# Substitutions in an antibody Fv directed at a PqqD family protein

The target was a PqqD family protein, or possibly one domain of it, from a Dermatophilaceae bacterium. The site considered here comprised a short strand, neighbouring helices and their connecting loops.

Target sequence: MTDPVVTATEVADALVGDDGAVVLVVSGGQHHVLRLSLLGQAIREIAATGVPMSRLTDELVGRFGGAGADPAADVVALVNQLESAGLVRVDG

Starting Fv: VH: QVQLVESGGGVVQPGRSLRLSCAASGFAFSFYGMHWVRQAPGKGLEWVALIRYDGSKKYYSDSVKGRFTISRDNSKNTLYLQLKSLRPDDTAVYYCVGDGIGGALVEGFHWGQGTLVTVSS VL: DIQMTQSPSSLSASIGDRVTITCRASRHISSRLNWYQHKPGRAPKLLIYEASSLQAGVPSRFSGSGSGTDFTFTISSLQPEDFATYYCQQDYDLPLAFGGGTKVDIK

In silico complex, binder last:
């Protein structure tokens, strides 16, 4: 029974645009420039100060409309992608 | 699976109009920005336009600004390009292109098969 | 706007040859560069994303390298099905920009 909290990490630099964002991430002494999709940027914005995964899912469905057969699983996959890249932290 | 299927191309005279459509399936269309990209015969690929996932912002290359209008209907999973005041140098295959489909990070783009627009007298 | 200069514009090579194509960006784009294969009558096919990452299902004879402004695409051993035009494309900033393409003909 878990509802982990997703929190956007600090990035070294960001250029936020209308089609997503370009972010500079420093990991292990290396610099990575990543491009967030519109959905990836929306996740980080909603999670700026922390958001439970269930509420993140509700917010994304509300903003973007339709989703696949399992929106909760889809959002977990997106969050895992961001977490692996060091762009969010998941606590819970 | 992700599919993008363009339609509406054809042969038209200069100065006329066409409307291109792109039917999207296999993904949550309303989550993603969409582009049009074209290729004139014997030429390279040229970006034409972008529309935000919700339609709130639209961007155009200088070559089409003021003549083309990109739009979308998220309830029908359809992207559109309205081509007005067509010129012979608008002759091209027009591709519907999905921006970052299926992910939170952009790891490439999904392309349709294209639709041919020929502008000649 | 970012401009992509791709070279050569065409080349001829024999089956089994190593083919190298270069792409230069007018500004620093980190690793935000994709490589596509395009055959007449088909959609462009993504081969390499983020400069060096091989797309799933793409044969390992295709590779990419580079960062910043200078990028290289390589076919290690040219096969008959590799006859196509290849494009680089940056996705660092708008507008998206493509290289002029490299037509690969089999000698």
């Amino acid at each position: 029974m878990t509802d982990p909290v997703v929190t956007a990490t600090e990035v070294a630099d960001a250029l936020v645009g209308d089609d997503g964002a370009v972010v500079l991430v420093v990991s292990g002494g290396q610099h990575h420039v990543l491009r967030l999709s519109l959905l990836g940027q929306a996740i980080r914005e909603i999670a700026a100060t922390g958001v439970p995964m269930s509420r993140l899912t509700d917010e994304l469905v509300g903003r973007f409309g339709g989703a696949g057969a399992d929106p909760a699983a889809d959002v977990v996959a997106l969050v895992n992608q961001l977490e692996s890249a060091g762009l969010v932290r998941v606590d819970g | 699976q992700v599919q993008l299927v363009e339609s509406g191309g054809g042969v038209v005279q200069p100065g006329r109009s066409l409307r291109l459509s792109c039917a999207a399936s296999g993904f949550a269309f309303s989550f993603y920005g969409m582009h049009w990209v074209r290729q004139a015969p014997g030429k390279g690929l040229e970006w034409v336009a972008l529309i935000r996932y919700d339609g709130s912002k639209k961007y155009y290359s200088d070559s089409v600004k003021g003549r083309f209008t990109i739009s979308r209907d998220n309830s029908k999973n359809t992207l559109y390009l309205q081509l007005k005041s067509l010129r012979p140098d608008d002759t091209a295959v027009y591709y519907c292109v999905g921006d970052g489909i299926g992910g939170a990070l952009v790891e490439g783009f999904h392309w349709g098969q294209g639709t041919l627009v020929t502008v000649s007298s | 706007d970012i401009q992509m200069t791709q070279s050569p514009s065409s080349l001829s090579a024999s089956i089994g040859d190593r083919v190298t194509i270069t792409c230069r960006a007018s500004r620093h784009i980190s690793s935000r560069l994709n490589w596509y294969q395009h055959k007449p009558g088909r959609a462009p096919k993504l081969l390499i994303y983020e400069a060096s990452s091989l797309q799933a299902g793409v044969p390992s004879r295709f590779s990419g390298s580079g960062s910043g402004t200078d990028f290289t695409f390589t076919i290690s051993s040219l096969q008959p099905e590799d006859f196509a035009t290849y494009y680089c494309q940056q996705d660092y900033d708008l507008p998206l920009a493509f290289g002029g393409g490299t037509k690969v003909d089999i000698k």

Structures and outcomes alike were computed, with no assay behind them. Binder residues are marked VH or VL and numbered sequentially along each chain. A script made each variant from the running best, beginning with an Fv that could not be placed reliably on the target.

## VH p.Leu50Arg and p.Leu105Ile

These substitutions replaced leucines in CDR-H2 and CDR-H3, respectively, to which no contacts could be assigned. In silico, affinity improved over the starting design, and both were carried forward.

VH Arg50 formed a salt bridge with target Asp19, although it lay near the like-charged target Arg35. VH Ile105 rested against target Gln81, Leu82 and Leu87, its backbone hydrogen-bonded to Gln81. Either charge pairing or hydrophobic fit could have helped settle the complex.

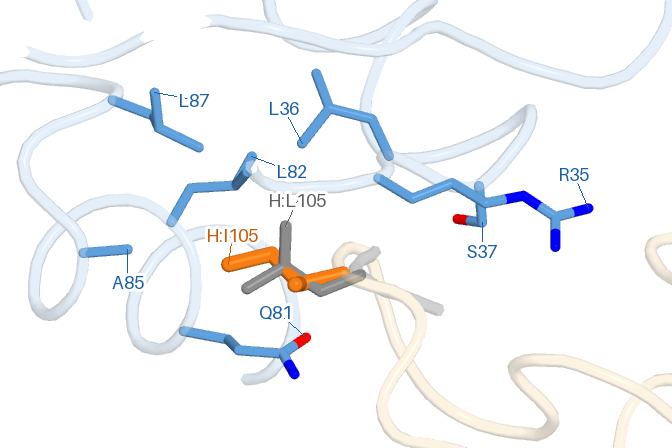
VH p.Leu105Ile is shown near target Gln81, Leu82 and Leu87, with the old side chain gray, the new one orange and target residues blue. Each close-up shows one of several predicted models, with close polar atoms joined by dashes; the text counts only contacts that most of the models share.

## VH p.Phe27Ser and p.Ile101Lys

Neither VH Phe27 in CDR-H1 nor VH Ile101 in CDR-H3 had a persistent target contact. The variant was predicted to bind about as strongly as the running best and was not kept.

VH Ser27 made no lasting contact, while VH Lys101 grazed target Ser37. The Fv shifted, moving VH Phe31 from target Phe64 to Leu78 and breaking the VH Arg50 salt bridge. Gains and losses may have cancelled.

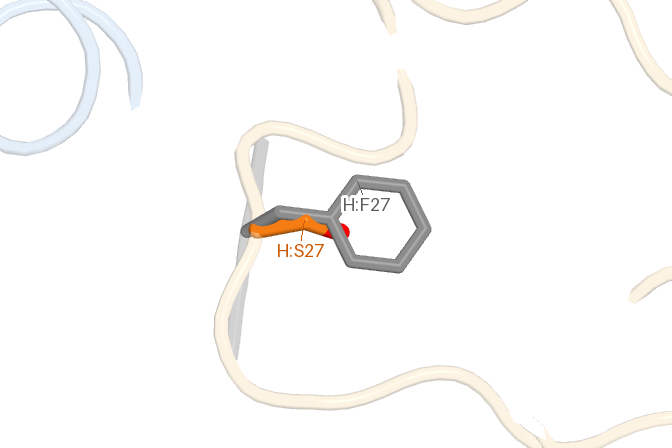
VH p.Phe27Ser is shown with the previous binder superposed on the new pose.

## VH p.Ile101Lys

VH Ile101, which had no stable target partner, was next replaced alone. According to the structural model, binding increased, and the lysine was retained.

VH Lys101 also lacked a stable partner, although VL Leu94 now lay against target Asp19. The local contacts did not explain the gain.

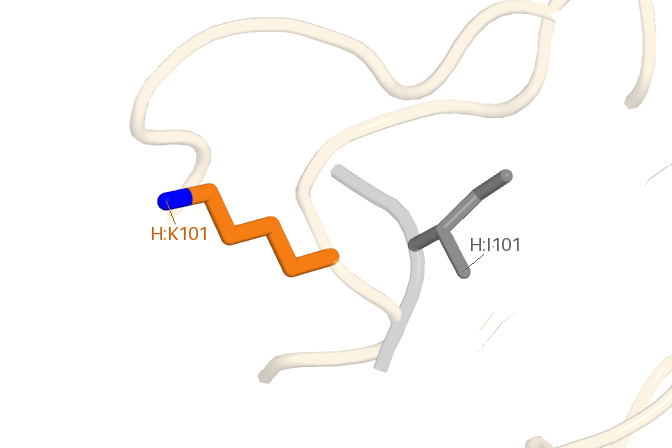
VH p.Ile101Lys is shown in close-up.

## VH p.Tyr32Arg and p.Ala104Leu

VH Tyr32 in CDR-H1 had contacted target Ser37 and Leu39. VH Ala104 in CDR-H3 had nestled against target Leu78 and Leu82, its backbone hydrogen-bonded to target Ser37 and Gln81. The prediction was of a much worse binder, and the pair was discarded.

No reliable complex emerged. Leucine may have overfilled a tight space, or arginine may have suited the surface at target Leu39 poorly.

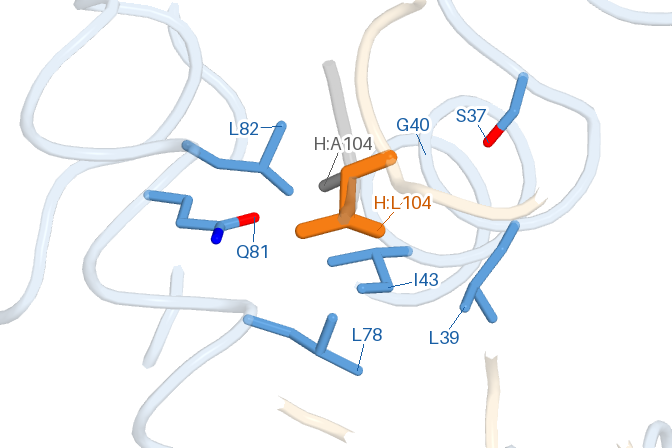
VH p.Ala104Leu is shown with target Ser37, Leu78, Gln81 and Leu82.

## VH p.Asp99His and p.Ile105Asp

In CDR-H3, VH Asp99 had brushed target Ser37, while VH Ile105 had engaged target Gln81, Leu82 and Leu87. Computed affinity declined sharply relative to the running best, which stood.

The Fv lost its defined placement. Burying a carboxylate beside leucines was plausibly costly, though the histidine could also have contributed.

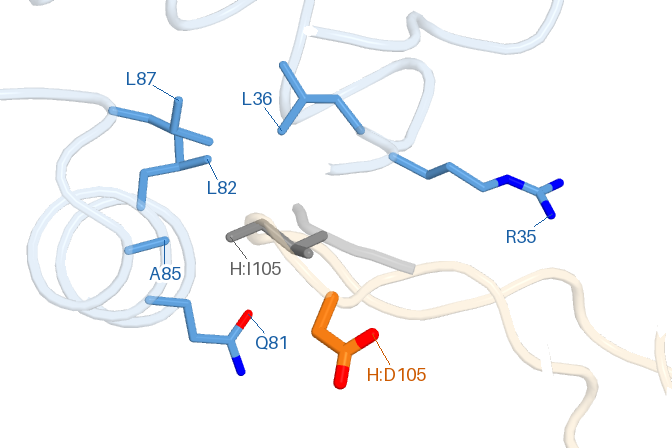
VH p.Ile105Asp is shown with target Gln81, Leu82 and Leu87.

## VH p.Ala28Tyr and p.Ile105Val

VH Ala28 in CDR-H1 had touched only target Ala67, whereas VH Ile105 had reached target Gln81, Leu82 and Leu87. The variant was predicted to bind more strongly and became the running best.

VH Tyr28 spread across target Leu39 and the Gly65–Ala67 loop, hydrogen-bonding to the backbone at Gly65 and Ala67. VH Val105 held only target Gln81, and VL contacts with target Val33 and Arg35 were lost. The tyrosine's reach may have outweighed these losses, but neither substitution was tested alone.

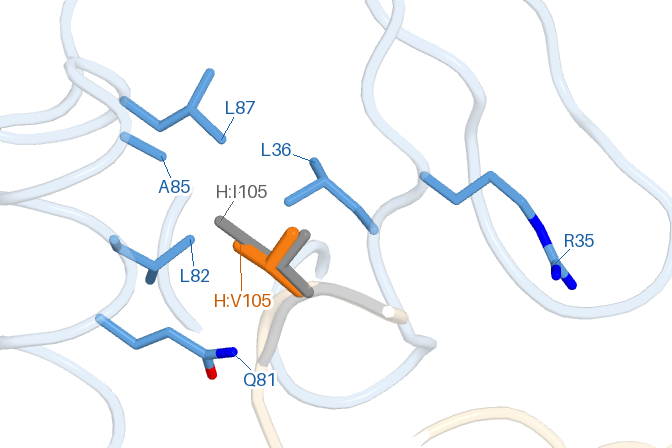
VH p.Ile105Val is shown with target Leu36, Gln81 and Leu82.

## VH p.Phe27Ser, p.Arg52Ser and p.Gly102Gln

VH Phe27 had skimmed target Ala67, VH Arg52 in CDR-H2 had hydrogen-bonded to the backbone of target Asp18, and VH Gly102 in CDR-H3 had grazed target Leu78. According to the model, binding decreased greatly, and none was kept.

VH Ser52 had no lasting contact. VH Ser27 lightly met target Asp74 and Ala77, as VH Gln102 did target Leu39. The Fv moved, drawing VH Tyr28 off target Leu39, Gly66 and Ala67, which may have accounted for part of the loss.

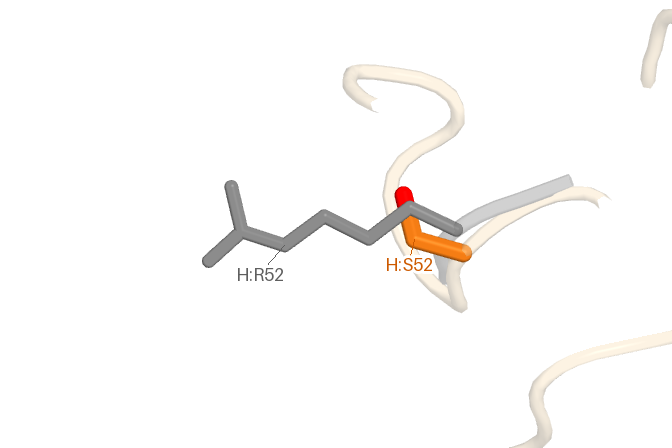
VH p.Arg52Ser is shown with the previous binder superposed on the new pose.

## VH p.Arg52Ser and p.Gly103Ser

VH Arg52 had bonded to the target Asp18 backbone, and the backbone of VH Gly103 in CDR-H3 to target Ser37. The variant was expected to be a far worse binder and was set aside.

Its position on the target was uncertain. Serine's inability to match arginine's reach offered one explanation, although the two substitutions were confounded.

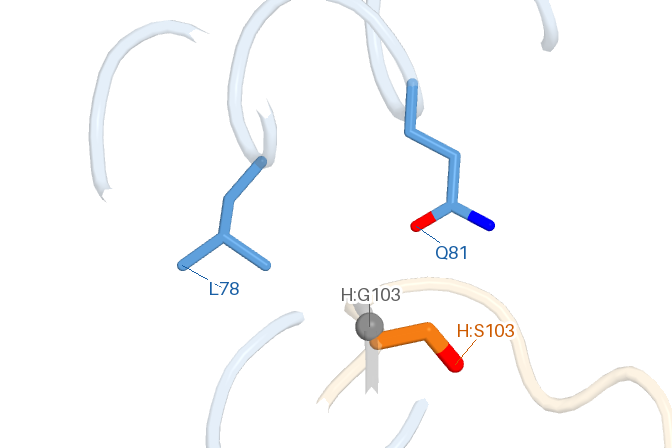
VH p.Gly103Ser is shown with target Leu78 and Gln81.

## VH p.Phe27Ser, p.Gly103Ser and p.Glu107Asp

VH Phe27 and VH Glu107, the latter in CDR-H3, had made glancing contact with target Ala67 and Gln81, respectively; VH Gly103 had bonded to target Ser37. In silico, affinity improved over the running best, and all three were carried forward.

VH Ser103 and Asp107 preserved their predecessors' contacts, while VH Ser27 brushed target Leu39, Ala67, Asp74 and Leu78. The Fv shifted, giving up some contacts, but the VH Gly26 backbone bonded to target Asp74 and VH Tyr28 gained target Phe64 and Leu78. This reseating of CDR-H1 probably helped, though no single substitution could be credited.

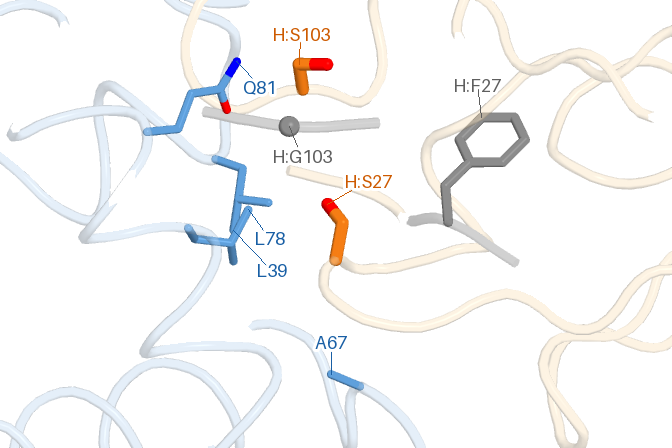
VH p.Gly103Ser and p.Phe27Ser are shown with target Leu39, Ala67, Leu78 and Gln81.

## VH p.Phe31Asp, p.Val105Gly and p.Val106Ile

VH Phe31 in CDR-H1 had lain against target Leu39 and Phe64, and VH Val105 against target Leu34 and Gln81. VH Val106 had contacted target Ser37 and paired backbones with target Arg35. Predicted binding was far weaker than that of the running best, which was retained.

No dependable arrangement was found. Charge at a hydrophobic patch, a more flexible CDR-H3 or crowding at the strand could each have been responsible.

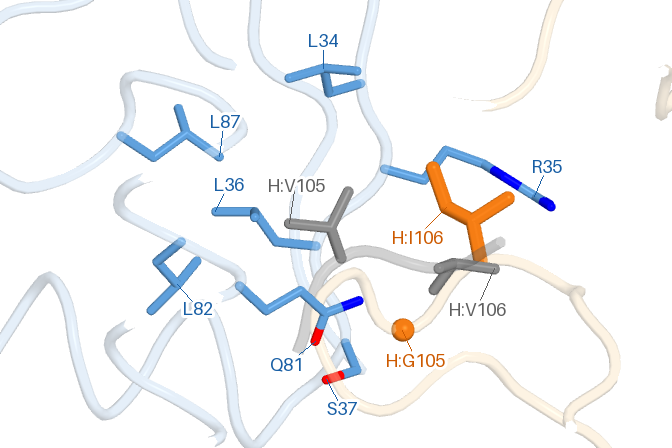
VH p.Val105Gly and p.Val106Ile are superposed on the earlier pose beside target Leu34, Arg35, Ser37 and Gln81.

## VH p.Gly102Gln

VH Gly102 had only just reached target Leu39. According to the model, the substitution greatly decreased binding, and it was rejected.

The complex became ill-defined. So slight a contact could not explain this; CDR-H3 may have needed glycine's small size or backbone freedom, consistent with the earlier variant containing this glutamine.

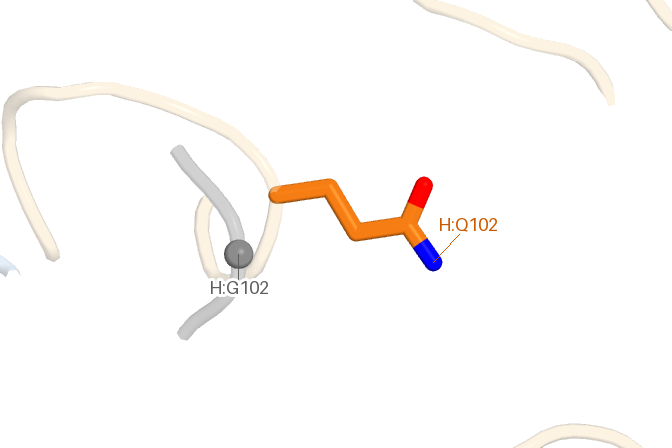
VH p.Gly102Gln is shown in close-up.

## VH p.Tyr28Phe and p.Val105Leu

VH Tyr28 had contacted target Leu39, Phe64, Ala67 and Leu78 and hydrogen-bonded to the target backbone at Leu60 and Gly65. VH Val105 had touched target Leu34 and Gln81, bonding to the latter. The prediction indicated a much worse binder, and neither substitution was kept.

VH Phe28 lay among target Leu60, Val61, Ala67 and Val75, and VH Leu105 against target Leu36 and Leu82. Both positions lost their hydrogen bonds, for which the new hydrophobic contacts apparently did not compensate.

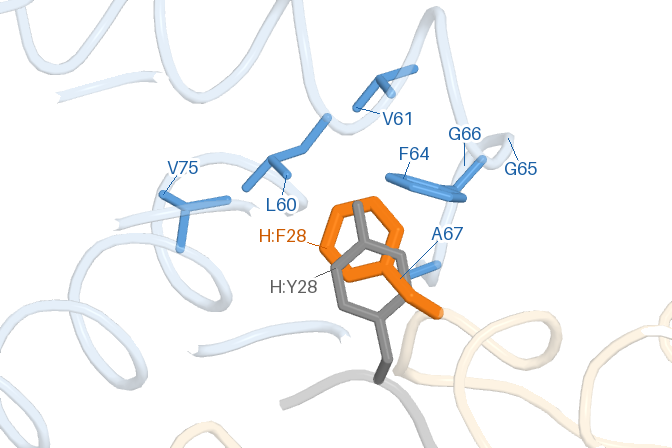
VH p.Tyr28Phe is shown with target Leu60, Val61, Ala67 and Val75.

## VH p.Gly26Leu and p.Tyr28Asp

The VH Gly26 backbone had bonded to target Asp74, while VH Tyr28 had sat among target Leu39, Phe64, Ala67 and Leu78. Computed affinity declined steeply, and the running best stood.

The Fv could not be positioned with confidence. Aspartate was probably a poor replacement for a ring in this hydrophobic recess, and leucine may have distorted CDR-H1.

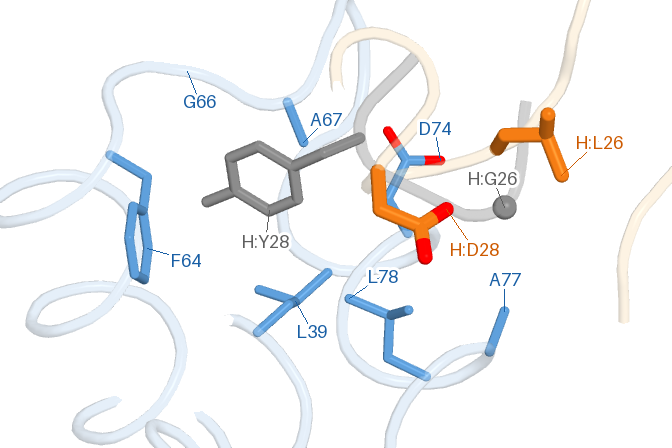
VH p.Tyr28Asp and p.Gly26Leu are superposed on the earlier pose beside target Leu39, Phe64, Asp74 and Leu78.

## VH p.Gly33Glu

VH Gly33 in CDR-H1 had no consistent target contact. The variant was predicted to bind more strongly and became the running best.

VH Glu33 made none either, and hydrogen bonds from VH Tyr28 to target Gly65 and from VH Ala104 to target Gln81 disappeared. The contacts left the improvement unexplained.

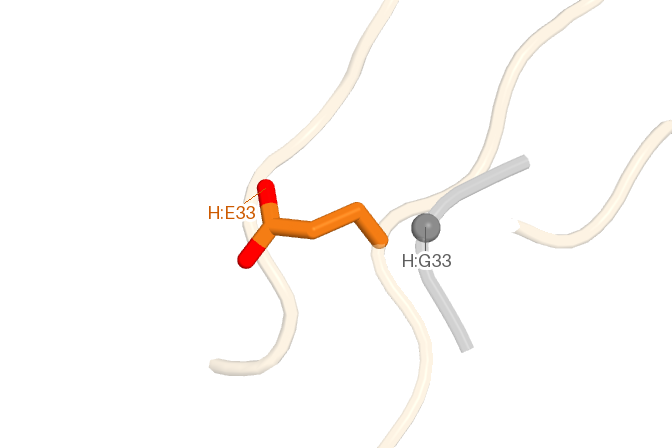
VH p.Gly33Glu is shown in close-up.

## VH p.Val105Leu

VH Val105 had rested on target Gln81 and hydrogen-bonded to it through the backbone. According to the model, binding decreased greatly, so valine stayed.

No well-defined complex remained. Valine and isoleucine branch at the β-carbon and favor an extended backbone, which may explain why variants carrying them fared better than those with leucine, aspartate or glycine here.

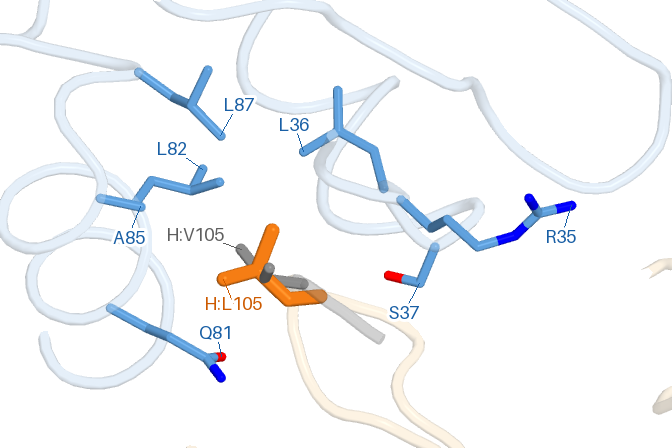
VH p.Val105Leu is shown with target Leu36, Gln81 and Leu82.

## The resulting design and the target's preferences

The overall best was the VH p.Gly33Glu variant, predicted to bind far better than the start. Relative to that start, it also carried VH p.Phe27Ser, p.Ala28Tyr, p.Leu50Arg, p.Ile101Lys, p.Gly103Ser, p.Leu105Val and p.Glu107Asp.

Final Fv: VH: QVQLVESGGGVVQPGRSLRLSCAASGSYFSFYEMHWVRQAPGKGLEWVARIRYDGSKKYYSDSVKGRFTISRDNSKNTLYLQLKSLRPDDTAVYYCVGDGKGSAVVDGFHWGQGTLVTVSS VL: DIQMTQSPSSLSASIGDRVTITCRASRHISSRLNWYQHKPGRAPKLLIYEASSLQAGVPSRFSGSGSGTDFTFTISSLQPEDFATYYCQQDYDLPLAFGGGTKVDIK

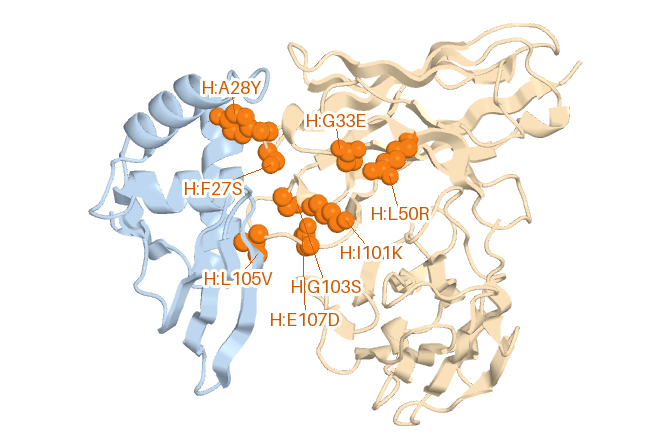
The final complex is shown with the target pale blue, the binder pale orange and side chains differing from the start as orange spheres.

Two loops carried most of the confidently modelled interface. In CDR-H1, the predictions favored aromatic side chains: VH Tyr28 against target Leu39, Leu60, Phe64, Ala67 and Leu78, and VH Phe31 against target Leu39 and Phe64. In CDR-H3, they favored compact residues offering backbone hydrogen bonds: VH Ser103 and Ala104 to target Ser37, β-branched VH Val105 to target Gln81, and VH Val106 to target Arg35. Around these, VH Gly26 bonded to target Asp74, framework VH Asn77 bonded to target Ala67, and VL Glu50 formed a salt bridge with target Arg35. VH Glu33 and Lys101 were favored without lasting contacts of their own.

The predictions most clearly disfavored glutamine in place of VH Gly102 and leucine at VH 105. Less certainly, because the evidence came from combined substitutions, they favored keeping VH Arg52 and the VH Tyr28 hydroxyl, avoiding bulk at VH 26 and 104, and avoiding aspartate at VH 28, 31 and 105.